The target is a VCBS repeat-containing protein from Alteromonadales, possibly a single domain of it.

Target sequence: MDQNFAKRVPPQLALIISKDDERRLVVATNWDEMSHIVKVEAIDETSAIFVDNSGGSQRLNIRAKGDYNGDGIEDMLLSTSNTVEGGSYHSVDYFILTRLSSEASFTLLKQW

Starting minibinder sequence: GPTNYAAIGDKILKRGKGSKKKYIIAFFRAVTRARKNGATKAEFLKLFKEAIEEEEEEEEEDDEEILAAIEEEAQ

Predicted complex (target, then binder):
């Protein structure tokens, strides 16, 4: 996983803390546009840490893959574990992402 | 008509308190496995219970309402 992955997934994966974040989410097209990812640290084949330009850090994990919506194209269940530098903030979110082809950007089916 | 696994599983998850990592992962796996096998509703619910047991690596509290919902749907 790299910064190009963040350009192909929905903006809802971003760390949303302020009212400005919520406003920007309405018009953003992908995670990278929302968060301004400046560094990606691969951990293994299913996990990486994405660092934004505002002190936020999100550990992405691919938890499972399979055809969730029945269209014959593999979908993904992801989680983000979110922290902010210098604070005690922590959250975990889950996302089901789908796409129409292996080259298409992902769209959000469900979030927890 | 064809079984709507996602809707059944989502109904069960909504009875639980908050999101539980093992139940969310088990739900996704049960849906995808059920589609691959053309499972009945009863087979899906069994797959869901089995997937929950497979996800024992996390120390999340058991959600008695999710477990009860699975049993009620099996009736």
């Amino acid at each position: 996983m790299d910064q190009n992955f963040a350009k192909r997934v929905p903006p809802q994966l971003a760390l949303i803390i302020s009212k400005d974040d919520e406003r920007r989410l309405v018009v953003a097209t992908n995670w990278d546009e929302m968060s301004h990812i400046v560094k990606v640290e691969a951990i293994d084949e299913t996990s990486a840490i994405f660092v934004d330009n505002s002190g936020g850090s999100q550990r992405l994990n691919i938890r499972a893959k399979g055809d969730y919506n029945g269209d014959g194209i593999e979908d993904m269940l992801l989680s983000t574990s979110n922290t902010v530098e210098g604070g005690s903030y922590h959250s975990v979110d889950y996302f089901i992402l789908t796409r129409l082809s292996s080259e298409a950007s992902f769209t959000l089916l469900k979030q927890w | 008509g064809p079984t709507n696994y996602a809707a059944i599983g989502d109904k069960i998850l909504k009875r639980g308190k908050g999101s539980k990592k093992k139940y969310i992962i088990a739900f996704f796996r049960a849906v995808t496995r059920a589609r691959k096998n053309g499972a009945t509703k009863a087979e899906f619910l069994k797959l869901f219970k089995e997937a929950i047991e497979e996800e024992e690596e996390e120390e999340e509290e058991d959600d008695e309402e999710i477990l009860a919902a699975i049993e009620e749907e099996a009736q």

All structures here are predicted, and changes in binding are judged by a model's score for the interface, not by experiment.

## Variant 1

The binder mutations F27→V, F28→Q and R29→K, all in helix 2, are expected to reduce affinity sharply. In the starting design, F27 rests on the target's Y68 and W112, and R29 hydrogen-bonds to the backbone of target R63. F28 lies against target strand residues A64, K65, G66, M76, L77 and I96, as well as loop residue Y68. The variant cannot be placed reliably on the target, plausibly because two aromatic rings are removed from a largely nonpolar surface. The starting design remains the incumbent.

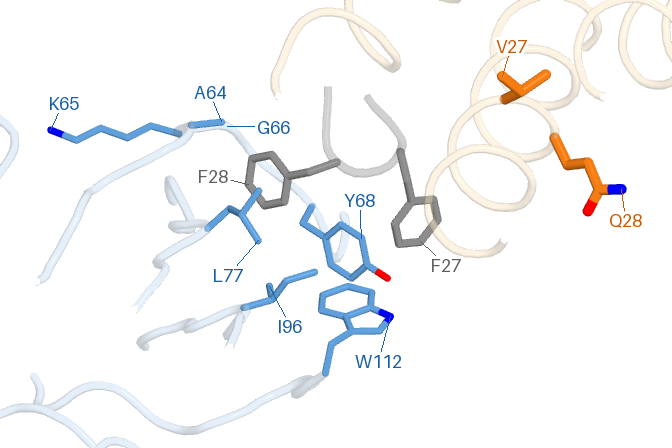
F28→Q and F27→V overlaid on the earlier pose near target Y68, L77, I96 and W112, with old side chains gray, new ones orange and target residues blue. Dashes in these pictures mark polar contacts in a single prediction; the text counts only contacts that most of the models share.

## Variant 2

With K21→R and F27→R, computed binding goes down steeply. Binder R21 keeps the lysine's contact with target Y94 and adds a hydrogen bond to it. R27 still touches target W112 but loses Y68. A flexible, charged side chain is probably a poor substitute for a ring spanning two aromatic residues.

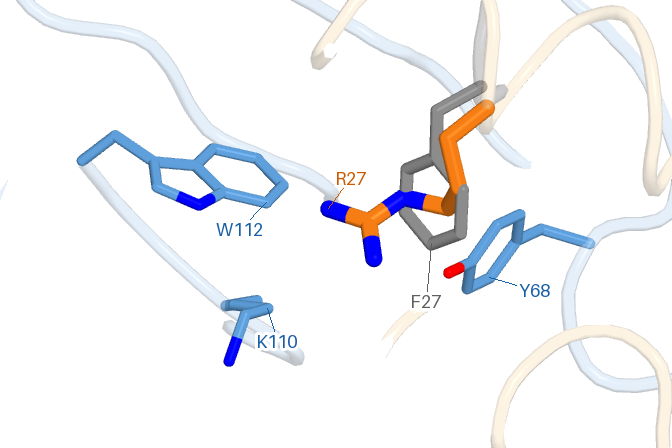
F27→R beside target Y68, K110 and W112.

## Variant 3

Combining D10→S with F28→L is predicted to impair binding severely. D10, in binder helix 1, forms a salt bridge with target K110 that serine cannot reproduce. Leucine keeps position 28 hydrophobic but lacks the broad, flat face of phenylalanine. No dependable pose emerges, and either mutation could be responsible.

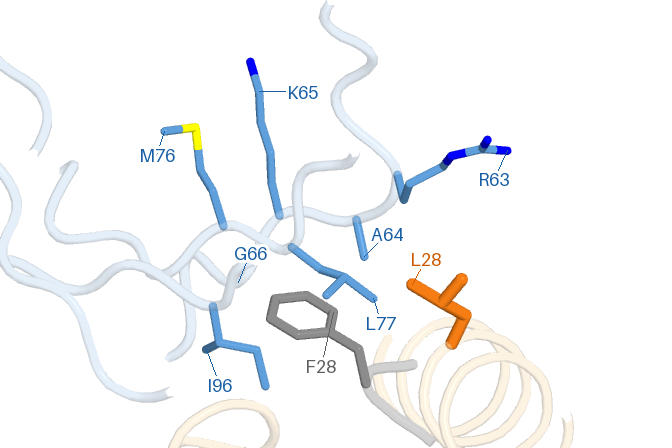
F28→L among target A64, K65, G66, M76, L77 and I96.

## Variant 4

A6→T, S19→I and K21→E together leave computed binding essentially unchanged. On the binder, T6 hydrogen-bonds to target Y68 where alanine merely packed, and loop residue I19 makes new contacts with target Y94 and W112. E21 replaces a positive charge near target R63 with a salt bridge, and also hydrogen-bonds to Y94. However, binder T32 and R35 stop packing against Y68. Gains and losses may cancel, and the incumbent stays.

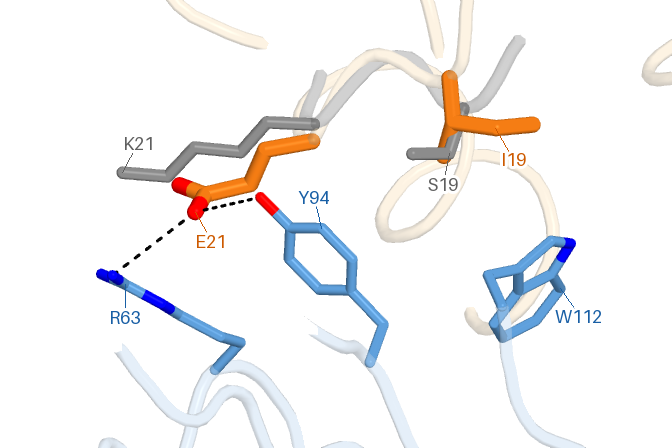
K21→E and S19→I with target R63, Y94 and W112.

## Variant 5

The pair A6→F and F28→M is far inferior by the score. The first mutation puts a bulky ring where a methyl group meets target Y68, and the second puts a flexible chain where a rigid ring meets target L77 and I96. Crowding or poorer filling could explain the result, but the modelled pose is too uncertain to tell.

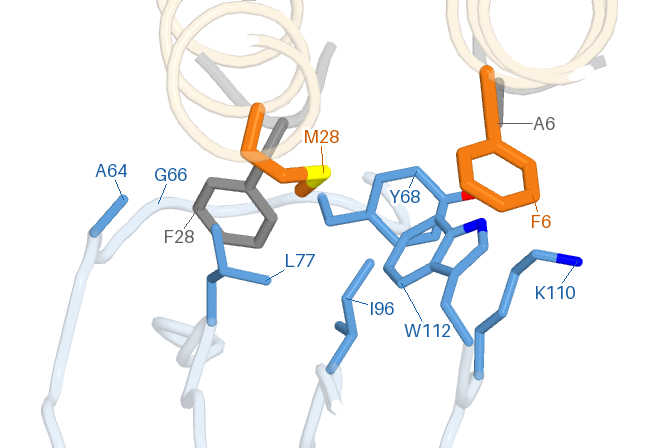
F28→M and A6→F near target Y68, L77, I96 and W112.

## Variant 6

Computed binding goes down with A6→L, D10→N and I24→T. Binder L6 still packs on target Y68, but N10 loses the salt bridge to K110 and finds no lasting partner. In helix 2, I24 touches target L77, Y94 and W112, whereas the smaller, more polar threonine reaches only W112. Binder F27 also loses W112. The new contacts made by binder K21 and F28 apparently do not compensate.

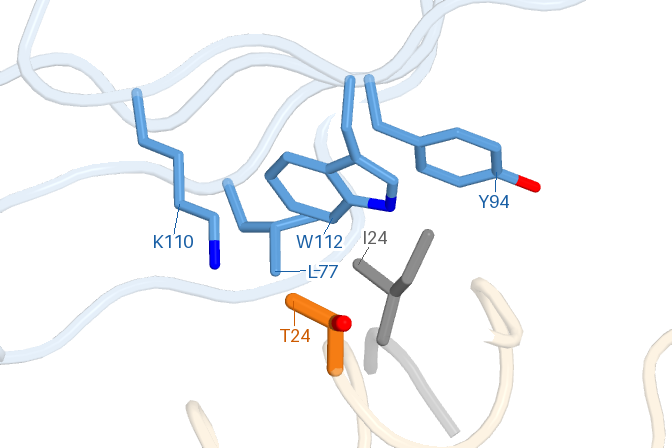
I24→T with target L77, Y94, K110 and W112.

## Variant 7

K21→V, I24→V and F28→L are expected to reduce affinity greatly. Each shrinks a helix 2 side chain that packs on the target: K21 on Y94, I24 on L77, Y94 and W112, and F28 on the patch around L77 and I96. The variant has no trustworthy pose. All three replacements are hydrophobic, which suggests that size and shape matter here as well as nonpolar character.

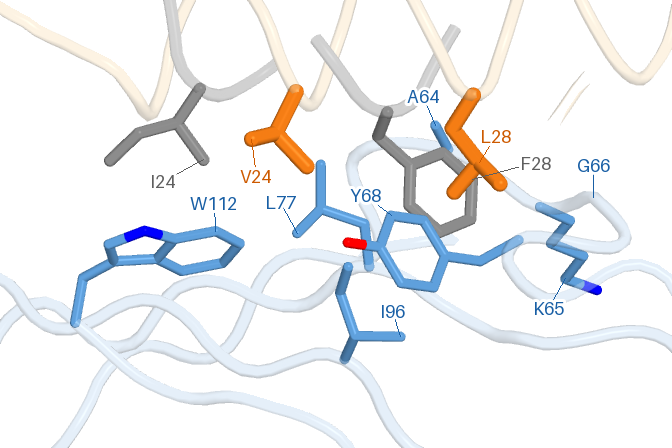
F28→L and I24→V near target Y68, L77, I96 and W112.

## Variant 8

The mutations K21→E and E56→S are predicted to improve binding. Binder E21 retains contact with target Y94, packs on R63 and forms a salt bridge with it, turning a likely repulsion into an attraction. Position 56 lies in a binder loop and has no steady target contact before or after. Binder A6, T32 and R35 lose packing on target Y68.

The charge reversal is the likelier source of the gain, although it is not tested alone and brought no net benefit alongside the other mutations of variant 4. This design becomes the incumbent, carrying both mutations forward.

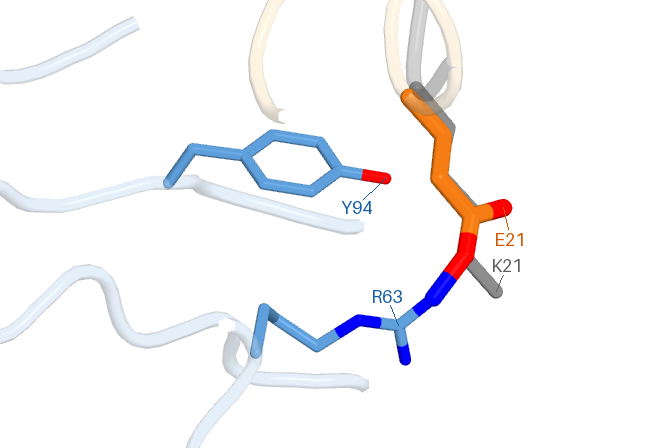
K21→E beside target R63 and Y94.

## Variant 9

Against the new incumbent, I25→L with F28→S is much inferior by the score. Binder I25 packs on target R63 and L77, and leucine offers the same volume in a different shape. Serine at 28 gives up the entire ring and probably leaves the neighboring hydrophobic patch uncovered. That seems the greater disruption, though there is no reliable pose to confirm it.

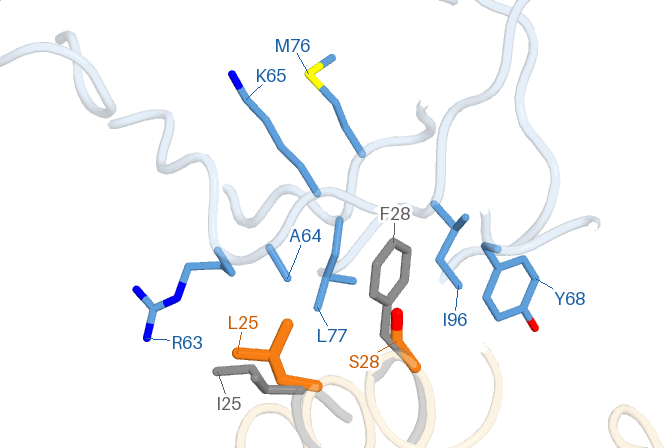
F28→S and I25→L overlaid on the earlier pose near target R63, M76, L77 and I96.

## Variant 10

A large drop in computed binding follows I25→V and F28→D. Valine shortens the binder side chain facing target R63 and L77. Aspartate would put a charge against target M76, L77 and I96, where shedding its water is likely to be costly. The model finds no convincing placement.

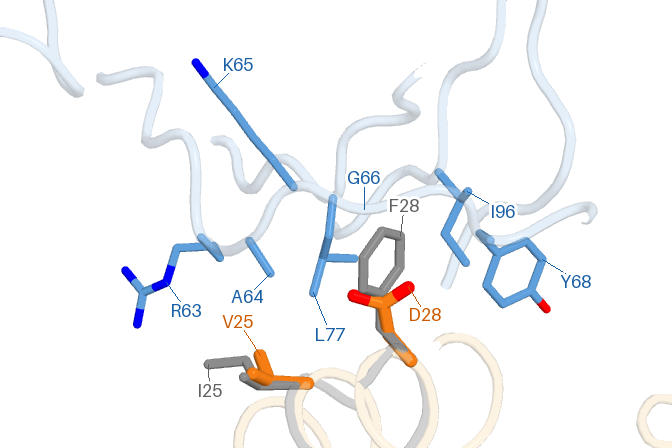
F28→D and I25→V overlaid on the earlier pose near target R63, A64, L77 and I96.

## Variant 11

F27→Y together with F28→L is predicted to impair binding heavily, and the pose is again uncertain. Tyrosine preserves the ring that faces target Y68 and W112, adding only a hydroxyl. F28→L has now fared badly with three different sets of accompanying mutations, which implicates the loss of the binder's F28 ring without clearing Y27.

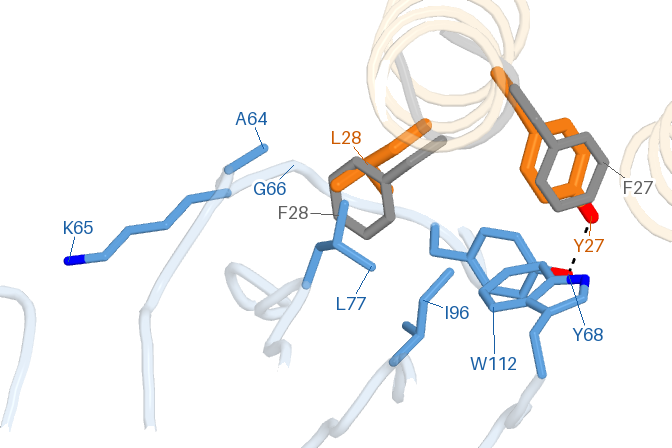
F28→L and F27→Y near target Y68, L77, I96 and W112.

## Variant 12

With A6→R and V31→A, the design is expected to lose much of its affinity. Binder A6 only grazes target Y68 in the incumbent, and R6 gains a hydrogen bond to the backbone of target L109. In helix 2, A31 still touches Y68, though with less surface to offer than valine, and binder E21 loses its packing on target R63. These modest changes do not readily explain so large a loss.

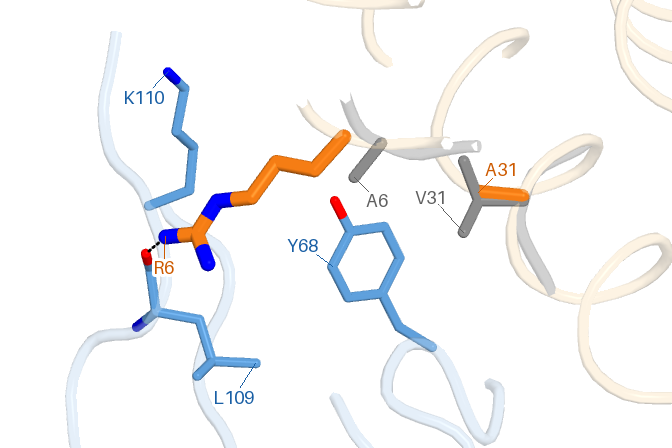
A6→R and V31→A with target Y68, L109 and K110.

## Variant 13

The combination L13→F, F27→L and R29→H is inferior by the score. In binder helix 1, F13 packs on target W112 as leucine did. L27 makes only slight contact with Y68 and W112, both of which phenylalanine packs against. R29 just brushes target R63 and A64 in the incumbent, and H29 brushes only A64. Binder A6, T32 and R35 regain Y68, while E21 stops packing on R63. The loosening at position 27 is a plausible cause of the decline.

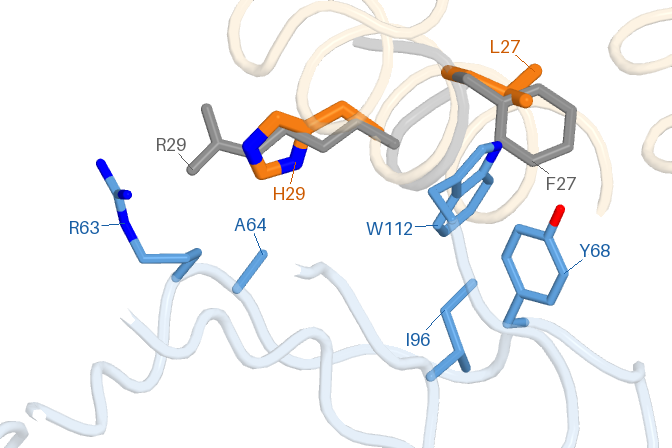
F27→L and R29→H near target R63, A64, Y68 and W112.

## Variant 14

Introducing I24→W, F27→Y and V31→F sends computed binding down sharply. All three enlarge side chains on the binding face of helix 2, where I24 already meets target L77, Y94 and W112, and F27 and V31 meet Y68. No credible pose results. The extra bulk may keep the helix from lying against the target.

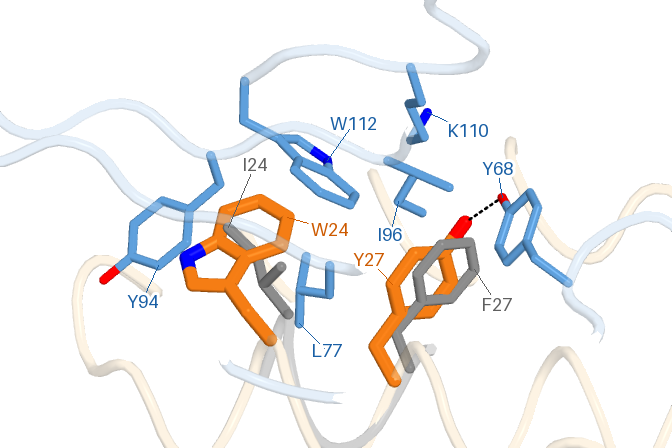
I24→W and F27→Y near target Y68, L77, Y94 and W112.

## Variant 15

D10→Q, K14→S and T32→V are expected to enhance affinity. Binder Q10 trades the salt bridge with target K110 for a hydrogen bond and packing against the same lysine, so a negative charge appears unnecessary here. Position 14, also in helix 1, has no steady target contact in either form.

At binder position 32, valine replaces threonine's hydroxyl with a methyl group and contacts target G66 and Y68 instead of G66 and D67. Binder R35 regains packing on Y68, while F28 loses G66. Better nonpolar contact with Y68 and the longer reach of glutamine may both contribute. The variant becomes the incumbent with all three mutations.

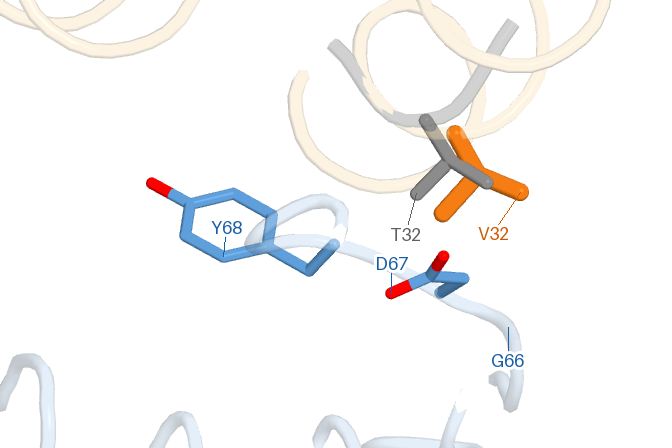
T32→V beside target G66, D67 and Y68.

## Variant 16

E21→K and F27→E are predicted to impair binding. Restoring lysine at binder position 21 keeps the contact with target Y94 but removes the salt bridge to R63. E27 packs on and hydrogen-bonds to target Y68, yet loses W112. Binder A6 and Q10 gain contacts with Y68 as V32 loses its own. The result is consistent with a preference for an acid at 21 and a ring at 27, though it cannot separate the two.

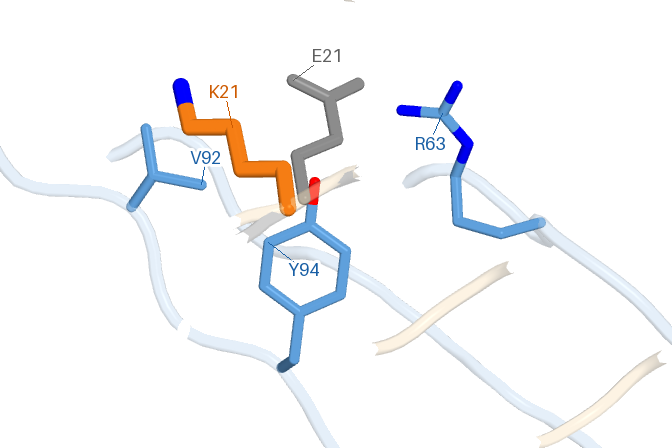
E21→K with target R63, V92 and Y94.

## Variant 17

With Q10→R, L13→I and F28→T, the design is far inferior by the score. Binder R10 brings a positive charge close to target K110 in place of a hydrogen bond, and I13 fails to hold leucine's contact with target W112. T28 touches only L77, giving up A64, K65, Y68, M76 and I96. All three changes look unfavorable, and the incumbent stands.

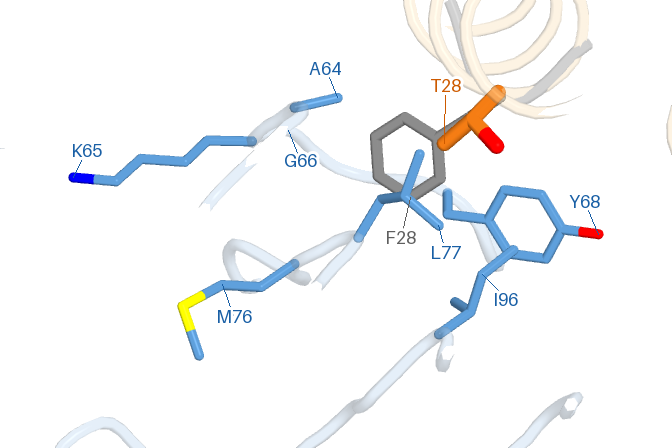
F28→T among target A64, K65, Y68, M76, L77 and I96.

## The resulting design

Variant 15 is the best design overall. It carries D10→Q, K14→S, K21→E, T32→V and E56→S, is far superior to the starting design by the score, and has a confidently predicted interface.

Final sequence: GPTNYAAIGQKILSRGKGSKEKYIIAFFRAVVRARKNGATKAEFLKLFKEAIEEESEEEEEDDEEILAAIEEEAQ

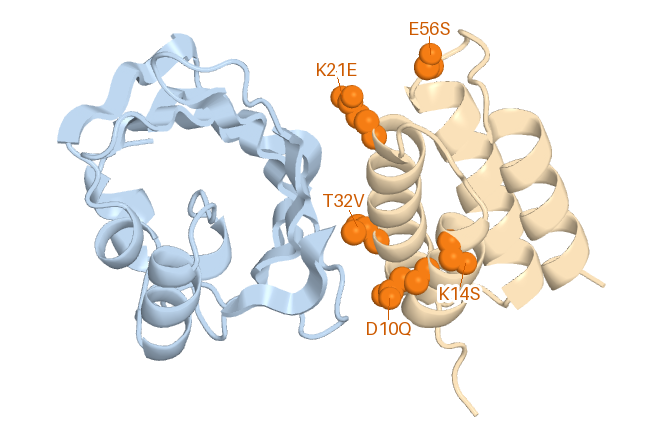
The final complex, with the target pale blue, the binder pale orange and side chains that differ from the start as orange spheres.

## What the target asks of a binder

The predictions favor a helix whose hydrophobic face covers the target's strands and the adjoining Y68 loop. Binder F28 is central, lying against target A64, K65, Y68, M76, L77 and I96. Every variant that replaces it shows a large predicted loss, although each also carries other mutations. Around it, the favored design keeps isoleucines at 24 and 25 against target L77, phenylalanine at 27 between Y68 and W112, and leucine at 13 on W112. Valines at 31 and 32 pack on Y68, while R29 and R35 hydrogen-bond to the target backbone at R63 and Y68.

At the edges, the predictions favor glutamate at binder position 21 to pair with target R63, and glutamine at 10 to pack on and hydrogen-bond to target K110. They disfavor positive charges facing those two residues, smaller or charged replacements in the hydrophobic center, and enlarging several central side chains at once. Extra hydrogen bonds do not appear to make up for lost packing.